The starting design was a nanobody modelled against the DNA utilization protein GntX from Urinicoccus, with its CDR2 loop supplying most of the interface. Residues are numbered sequentially along each chain, not by an antibody scheme.

Target sequence: MNFLEIFQDHTCYLCREKEGAIPYLCPQCWDRLDFQPGHRQKNGRAIYTGFSYTGSLRKILTDYKFESKTYLAKTLAHLFIQVLGSMDLSQDLDGFVVVPSARQTLKKRGFDPMDLIGMEIHRLSGLSYYRGKLEKIKNTPLQLGLSAKEREVNLVQAFRAKDLEGKNILLLDDILTTGSTLYQASLALEEAGVNQVYPVSLSA

Starting nanobody: EVQLQASGGGLVQAGGSLRLSCAASRSIDDMLIMGWYRQAPGKQRELVASILGGSIRYYPDSVKGRFAISRDNAENTVYLQMNSLKPEDTAVYYCNTEDVRGQDFWGQGTQVTVSS

In silico complex, binder last:
């Protein structure tokens, strides 16, 4: 019996009133998450999006990433599955990668948020998770006063990919803001010979 | 509370084809992940195809290019088209579906036997 199963109460993470055992949300709280599937454009590239980054989903993501509530990776993976299920793709996929944390951020936090979610998506769907095949090789320091354009320059060549030649893959991230991260990661995958990249954000 | 029934199995010669059907007792519109698994005697159950939503399909290398999963929500049915069958494909085949909240449902299996 694992530690998380022993310490989890059986109530919904959000309302604390109804049954919420895996994935930790009752149906009513799940249905109240603002699911608005669609696309955003970044430099001519479509990025798929699912949920609005507001209210309860913001709380879940914040608690997961900054309060180390890592069991919420299962919740977030199920929400990702809902986003993926809304997509209309005409070809079979080989699998997926996630946007990785920089190595220094990993040491500080003690886990990689998207990696945990990725392992749960693999467990749920069977899709191959090409773990470690996309890496973030820059750790861009905070620079006060940077414009959106200057922040984009700092992300240029921040990613490296390997061993993915000819594959059709999803590229997953949790929060879409400017789209610069997903755009630069997509370019790195294409430079490494990936046939088709489908960038997807859980929320925007 | 969905019941799944897999059918369409049987005996077939190597190189042949079969189509399995998985009929659900109710609407599958809310079933986000649907899959086919197989289990040979003395082996663990293994995934051979999954479909996520209406369009995202996955196959392990052992069956890729030979097997095709599809779903027909109007008929509440999931299919597995199996081509170029090999003796190592001999197993009991099970269908599975999972809703958006992660509750999963399993059908009874159908036997597929591929003779050399």
């Amino acid at each position: 019996m694992n530690f998380l199963e022993i310490f989890q109460d059986h109530t919904c993470y959000l309302c604390r009133e109804k049954e919420g055992a895996i994935p930790y949300l009752c149906p009513q709280c799940w249905d109240r998450l603002d699911f608005q599937p669609g696309h955003r454009q970044k430099n001519g590239r479509a990025i798929y999006t699912g949920f609005s980054y507001t209210g309860s989903l913001r709380k879940i993501l914040t608690d997961y990433k900054f309060e180390s509530k890592t069991y919420l990776a299962k919740t977030l993976a199920h929400l990702f599955i809902q986003v993926l299920g809304s997509m209309d793709l005409s070809q079979d996929l080989d699998g997926f990668v996630v946007v990785p944390s920089a190595r220094q951020t990993l040491k500080k936090r003690g886990f990689d948020p998207m990696d945990l979610i990725g392992m749960e998506i693999h467990r749920l769907s069977g899709l191959s998770y090409y773990r470690g095949k996309l890496e973030k090789i820059k750790n861009t320091p905070l620079q006060l006063g940077l414009s959106a354009k200057e922040r984009e320059v700092n992300l240029v060549q921040a990613f490296r990919a390997k061993d993915l030649e000819g594959k059709n893959i999803l590229l997953l991230d949790d929060i879409l803001t400017t789209g610069s991260t997903l755009y630069q990661a997509s370019l790195a995958l294409e430079e490494a010979g990936v046939n088709q990249v489908y960038p997807v954000s859980l929320s925007a | 509370e969905v019941q799944l029934q897999a059918s369409g199995g049987g005996l077939v010669q190597a190189g042949g084809s079969l189509r399995l059907s998985c009929a659900a007792s109710r609407s599958i519109d809310d079933m986000l992940i649907m899959g086919w698994y197989r289990q040979a005697p003395g082996k663990q159950r293994e995934l051979v195809a999954s479909i996520l939503g209406g369009s995202i399909r996955y196959y392990p290398d052992s069956v890729k290019g030979r097997f095709a999963i599809s779903r027909d929500n109007a008929e509440n049915t999931v299919y597995l088209q199996m081509n170029s069958l090999k003796p190592e494909d001999t197993a009991v085949y099970y269908c599975n579906t999972e809703d958006v909240r992660g509750q999963d449902f399993w059908g009874q299996g159908t036997q597929v036997t591929v003779s050399s």

In CDR2, L52, I56 and Y58 lay across a largely hydrophobic target surface that included I81, L84, L89, L93 and L127, while the binder's S50 and S55 hydrogen-bonded to the target's backbone. From CDR1, L32 and I33 rested against the target helix bearing I81. Framework residue K64 formed a salt bridge with target D94, and R101 in CDR3 reached target P27.

All structures here were computed, and every effect on binding is a judgement drawn from a structure prediction model's assessment of the interface, not a measurement. Each mutant was compared with the baseline, the best design up to that point.

The first mutant carried I33V in CDR1, where the isoleucine had packed against target I81 and L124. Predicted binding was stronger, and this mutant became the baseline. The valine only grazed target I81, L124 and S125. It keeps the branched, hydrophobic character of isoleucine with one carbon fewer, so it may have let the surrounding interface settle more comfortably.

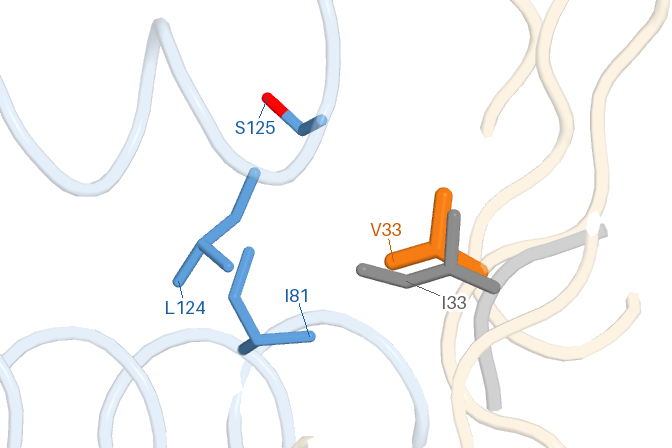
The I33V swap, with the old side chain in gray, the new one in orange, and target I81, L124 and S125 in blue. Each close-up shows one of several predicted models, with close polar atoms joined by dashes; the description keeps to bonds found in a majority of the models.

In CDR2, Y58D replaced a tyrosine that lay against target D94, G126 and L127 and hydrogen-bonded to S128. Predicted affinity fell sharply. The mutant could not be placed on the target with confidence, so its contacts are unknown. Aspartate probably lacked both the broad ring that covered this loop and the reach to make the hydrogen bond.

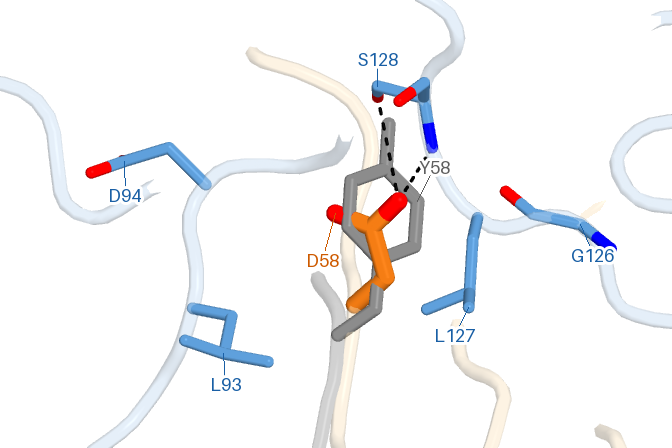
Binder swap Y58D beside target L93, D94, G126, L127 and S128.

G102L added a side chain in CDR3, where the glycine had only brushed target H78. The swap was predicted to be neutral, and the baseline kept its glycine. The leucine did pack against H78, a reminder that an added contact need not improve an interface. Any gain may have been offset by the loss of glycine's flexibility.

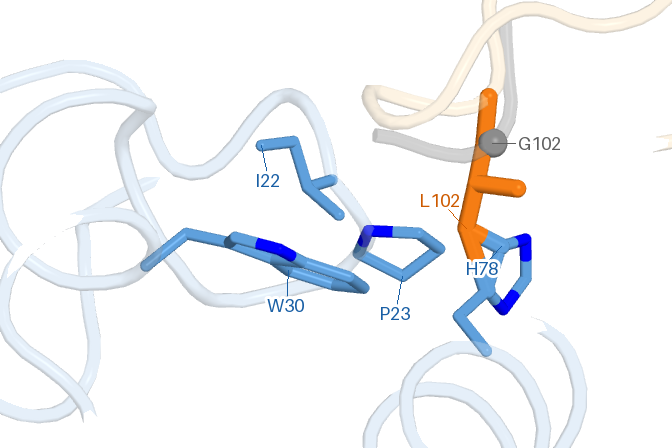
Binder swap G102L with target I22, P23, W30 and H78.

Next came Y59R, at a CDR2 tyrosine that made only glancing contact with target D92. This mutant was a far poorer predicted binder. No reliable pose emerged, although an arginine near an aspartate might look attractive. So light a contact does not explain the loss, and the tyrosine may instead have supported the nanobody's own structure.

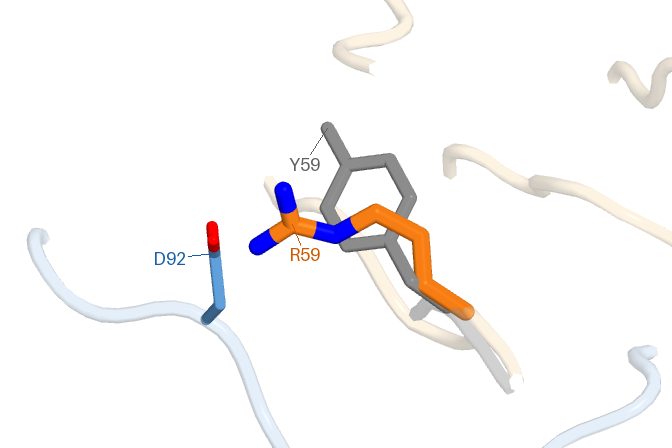
Y59R laid onto the baseline's pose, near target D92.

Y58R put a positive charge in place of the tyrosine that covered target D94, G126 and L127 and bonded to S128. It was predicted to diminish binding greatly. The modelled complex was uncertain, even with acidic D94 available as a partner. Since both charges had now fared badly here, the likelier requirement was the tyrosine's flat ring and hydroxyl.

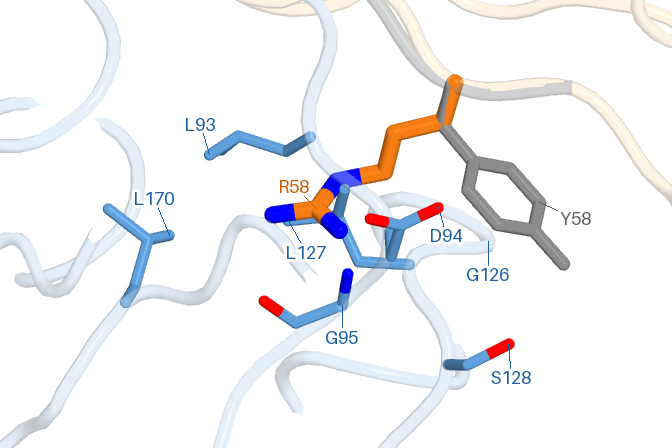
Y58R laid onto the baseline's pose, among target residues including D94, G126, L127 and S128.

The CDR3 swap D99N turned an aspartate with no consistent target contact into its uncharged amide. Predicted affinity was essentially unchanged, and the swap was not kept. The asparagine just reached target H78, apparently too lightly to matter in this baseline.

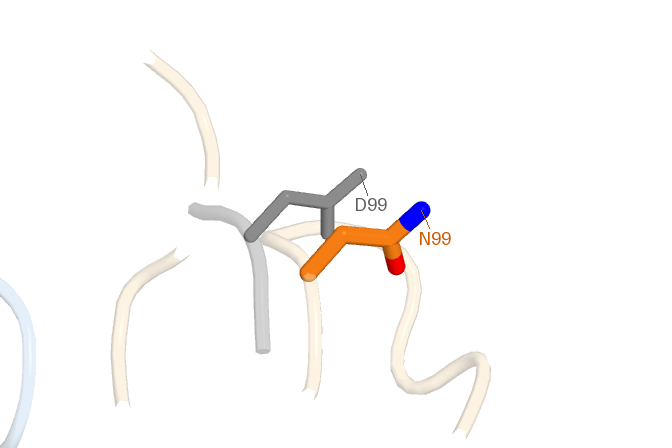
Binder swap D99N, with no target residue close enough to be drawn.

R57K exchanged one basic residue for another in CDR2, where the arginine's backbone hydrogen-bonded to that of target L93. The mutant was an equally good predicted binder, so R57 stayed. The backbone bond survived, as a bond that uses no side chain often can. Elsewhere, binder E98 gained a salt bridge with target R123 and packing against L124, while binder D61 came close to the like-charged target D94. These changes may have cancelled out.

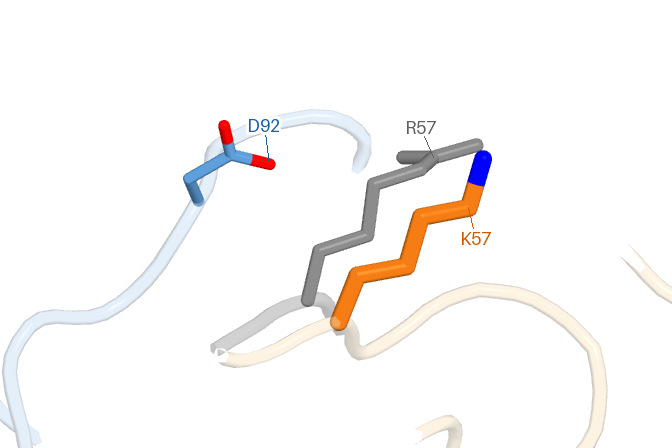
Binder swap R57K next to target D92.

With R101F, an aromatic ring replaced the CDR3 arginine that skimmed target A21, I22, P23 and P27. Predicted binding was weaker, and the mutant had no dependable placement on the target. Although those target residues are nonpolar, this edge of the site may suit a long, flexible, positively charged side chain better than a rigid ring.

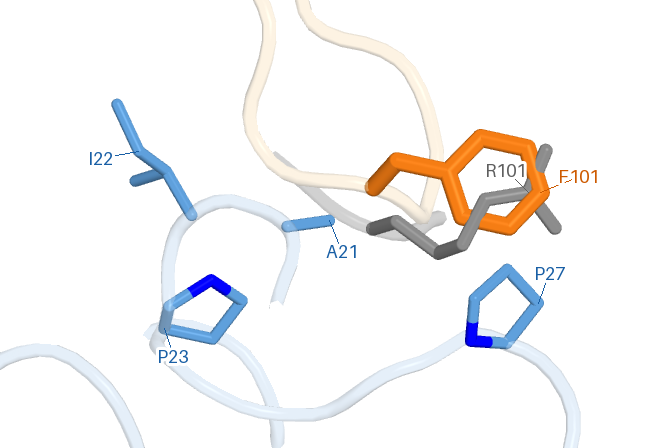
R101F laid onto the baseline's pose, with target A21, I22, P23 and P27.

G54E introduced an acid at a CDR2 glycine that lightly touched target G85. Predicted affinity held level, and the baseline stood. The glutamate made the same faint contact, suggesting that its side chain found neither a partner nor an obstacle.

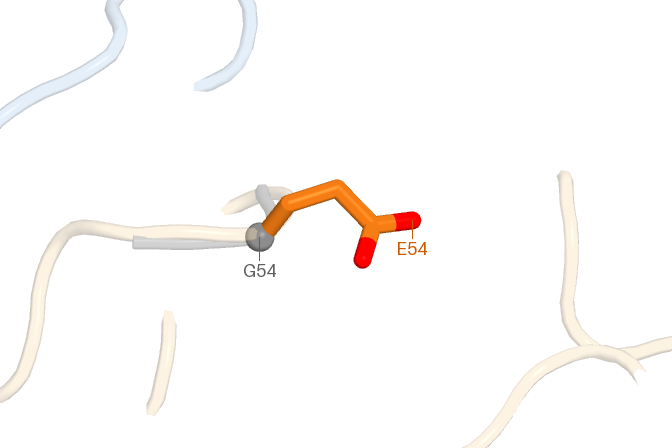
Binder swap G54E, with no target residue near enough to be shown.

L52H altered a CDR2 leucine nestled against target L84 and S125. The swap was predicted to be strongly deleterious, and it left the binding pose unresolved. Histidine is flatter and more polar than leucine, and it probably fitted poorly against the hydrophobic L84. Burying polar atoms is costly unless they find hydrogen-bond partners.

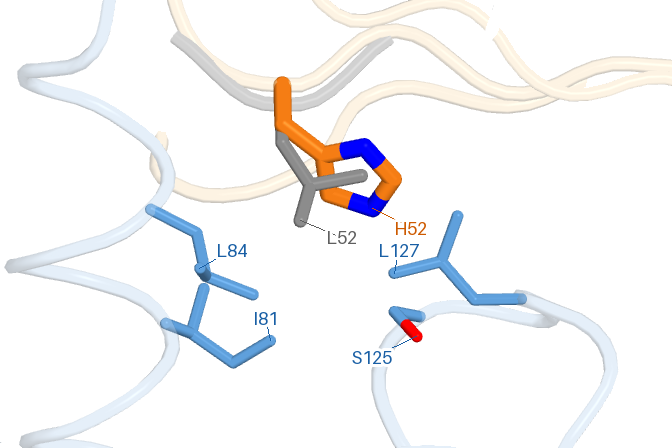
Binder swap L52H amid target I81, L84, S125 and L127.

Also in CDR2, S55D replaced a serine that hydrogen-bonded to the backbone of target M87 and L89 and packed against D88 and L89. Predicted affinity rose markedly, and the swap joined I33V in the baseline. The aspartate lay against target S90 and hydrogen-bonded to it, while its backbone paired with that of target Q91.

The neighbouring contacts shifted too. Binder G54 gained a backbone bond with target G85, and binder R57 gained a hydrogen bond to target S90 and a backbone bond with Q91, although binder L52 lost its packing against target S125. Aspartate is a good hydrogen-bond acceptor, and by engaging S90 it probably helped CDR2 line up along the target's strand, much as strands pair in a sheet.

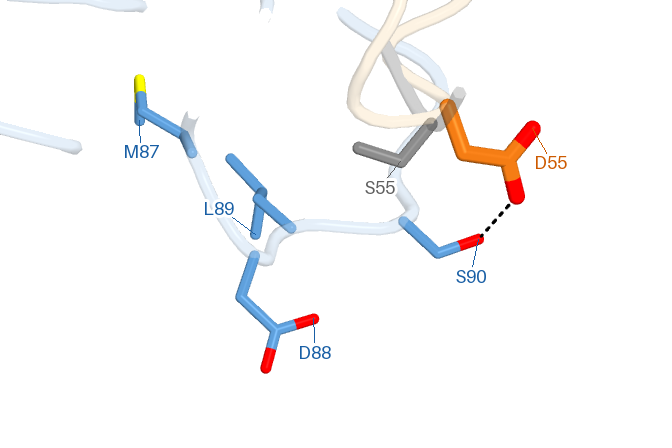
Binder swap S55D alongside target M87, D88, L89 and S90.

R101D reversed the charge of the CDR3 arginine, which in this baseline rested on target P27. The result was a poorer predicted binder. The aspartate made only marginal contact with target A21, I22 and P27. Taken with R101F, this suggested that arginine's reach and positive charge were both useful, perhaps because the acidic target D31 lay nearby.

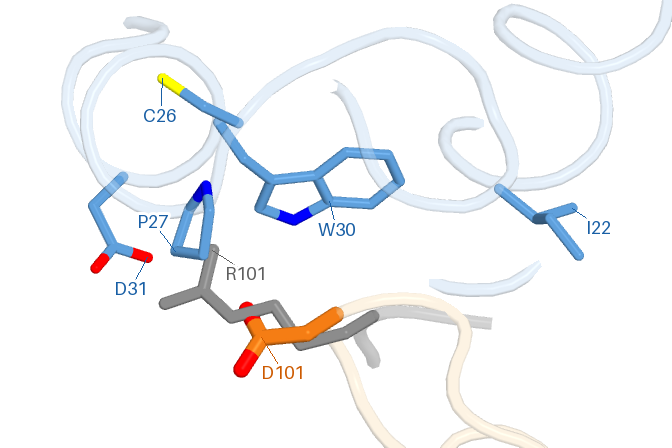
Binder swap R101D with target I22, C26, P27, W30 and D31.

D55I placed a hydrophobic residue where the aspartate had bonded to target S90 and paired with the backbone of Q91. Predicted binding was much weaker, and no trustworthy pose was found. Serine and aspartate had each offered side-chain hydrogen bonds here. Isoleucine offers none, and its branched bulk may also have disturbed the strand pairing.

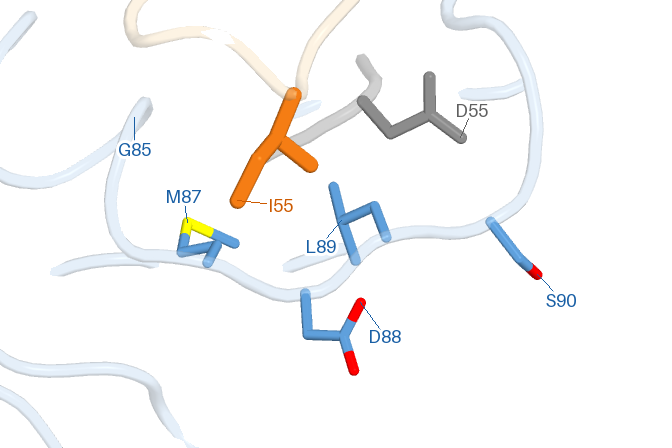
Binder swap D55I near target G85, M87, D88, L89 and S90.

D99N was then tried on the baseline containing S55D, in which binder D99 still had no lasting contact with the target. This time it was predicted to boost binding, and it was carried forward. The asparagine had no lasting contact either, so direct interactions do not explain the gain. Removing a negative charge may have mattered more once S55D had added one. A swap that is neutral in one background can behave differently in another.

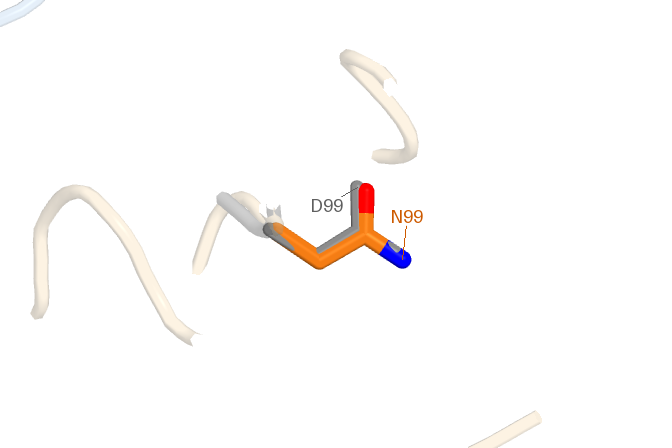
D99N in the binder carrying S55D, with no target residue close enough to be drawn.

In CDR1, L32I moved the branch point of a side chain that packed against target I81 and Q82. Predicted affinity fell. The isoleucine held on to I81 but not Q82, and binder V33 lost the packing it had by then made against target S125. A new salt bridge between binder R101 and target D31 apparently did not compensate. Leucine's shape seems to have matched this helix better than that of its isomer.

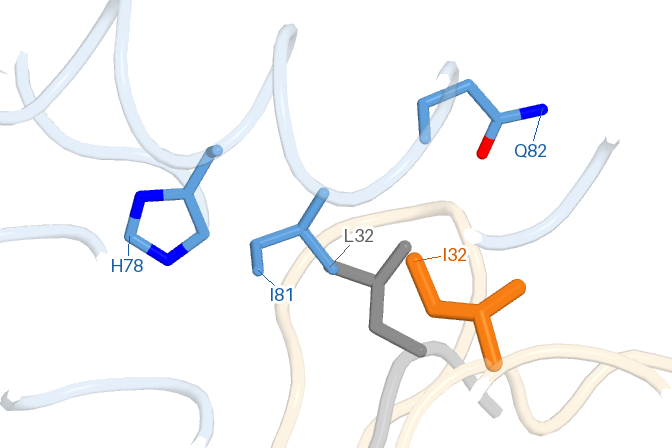
Binder swap L32I against target H78, I81 and Q82.

Q103E added a negative charge in CDR3, at a glutamine with no persistent target contact. It was predicted to be highly deleterious. The glutamate likewise found no steady partner, so the contacts leave the result unexplained. Together with R101D and the second D99N mutant, it hinted that negative charge in this part of CDR3 was unfavorable.

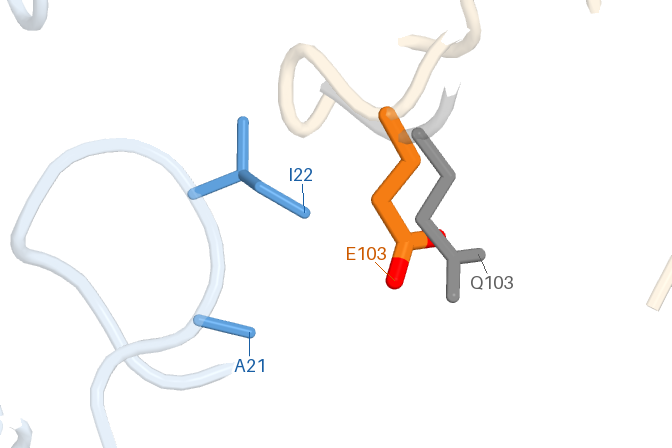
Binder swap Q103E with target A21 and I22.

The best design overall combined I33V, S55D and D99N. It was a far better predicted binder than the starting nanobody, and its interface was modelled with confidence.

Final nanobody: EVQLQASGGGLVQAGGSLRLSCAASRSIDDMLVMGWYRQAPGKQRELVASILGGDIRYYPDSVKGRFAISRDNAENTVYLQMNSLKPEDTAVYYCNTENVRGQDFWGQGTQVTVSS

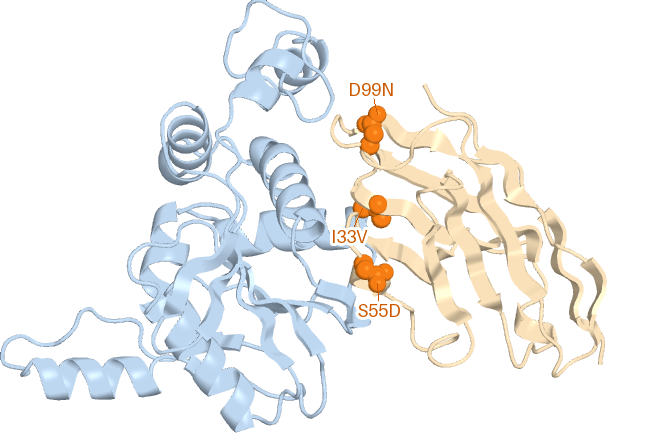
The whole final complex, with the target in pale blue, the binder in pale orange, and the side chains changed by I33V, S55D and D99N as orange spheres.

Against this target, the predictions favor a binder anchored by CDR2. They favor aspartate at binder position 55, bonding to target S90, with the backbone of positions 54, 55 and 57 paired to target G85, Q91 and L93. Beside that polar seam, hydrophobic side chains at binder positions 52 and 56 cover target L84, L89 and L93, and a tyrosine at 58 spans the target loop from G126 to S128. In CDR1, leucine is preferred at 32, against target I81 and Q82, and the compact valine at 33. Basic binder residues complete the modelled interface, with R57 at target D92, K64 at target D94 and R101 on target P27.

The predictions argue against a charged replacement for binder Y58, arginine at 59, histidine at 52, isoleucine at 32 or 55, and trading R101 for a ring or an acid. They also suggest that placement matters for negative charge: an added acid was favored at position 55, where it had a hydrogen-bond partner, tolerated at 54, and disfavored at 101 and 103 in CDR3.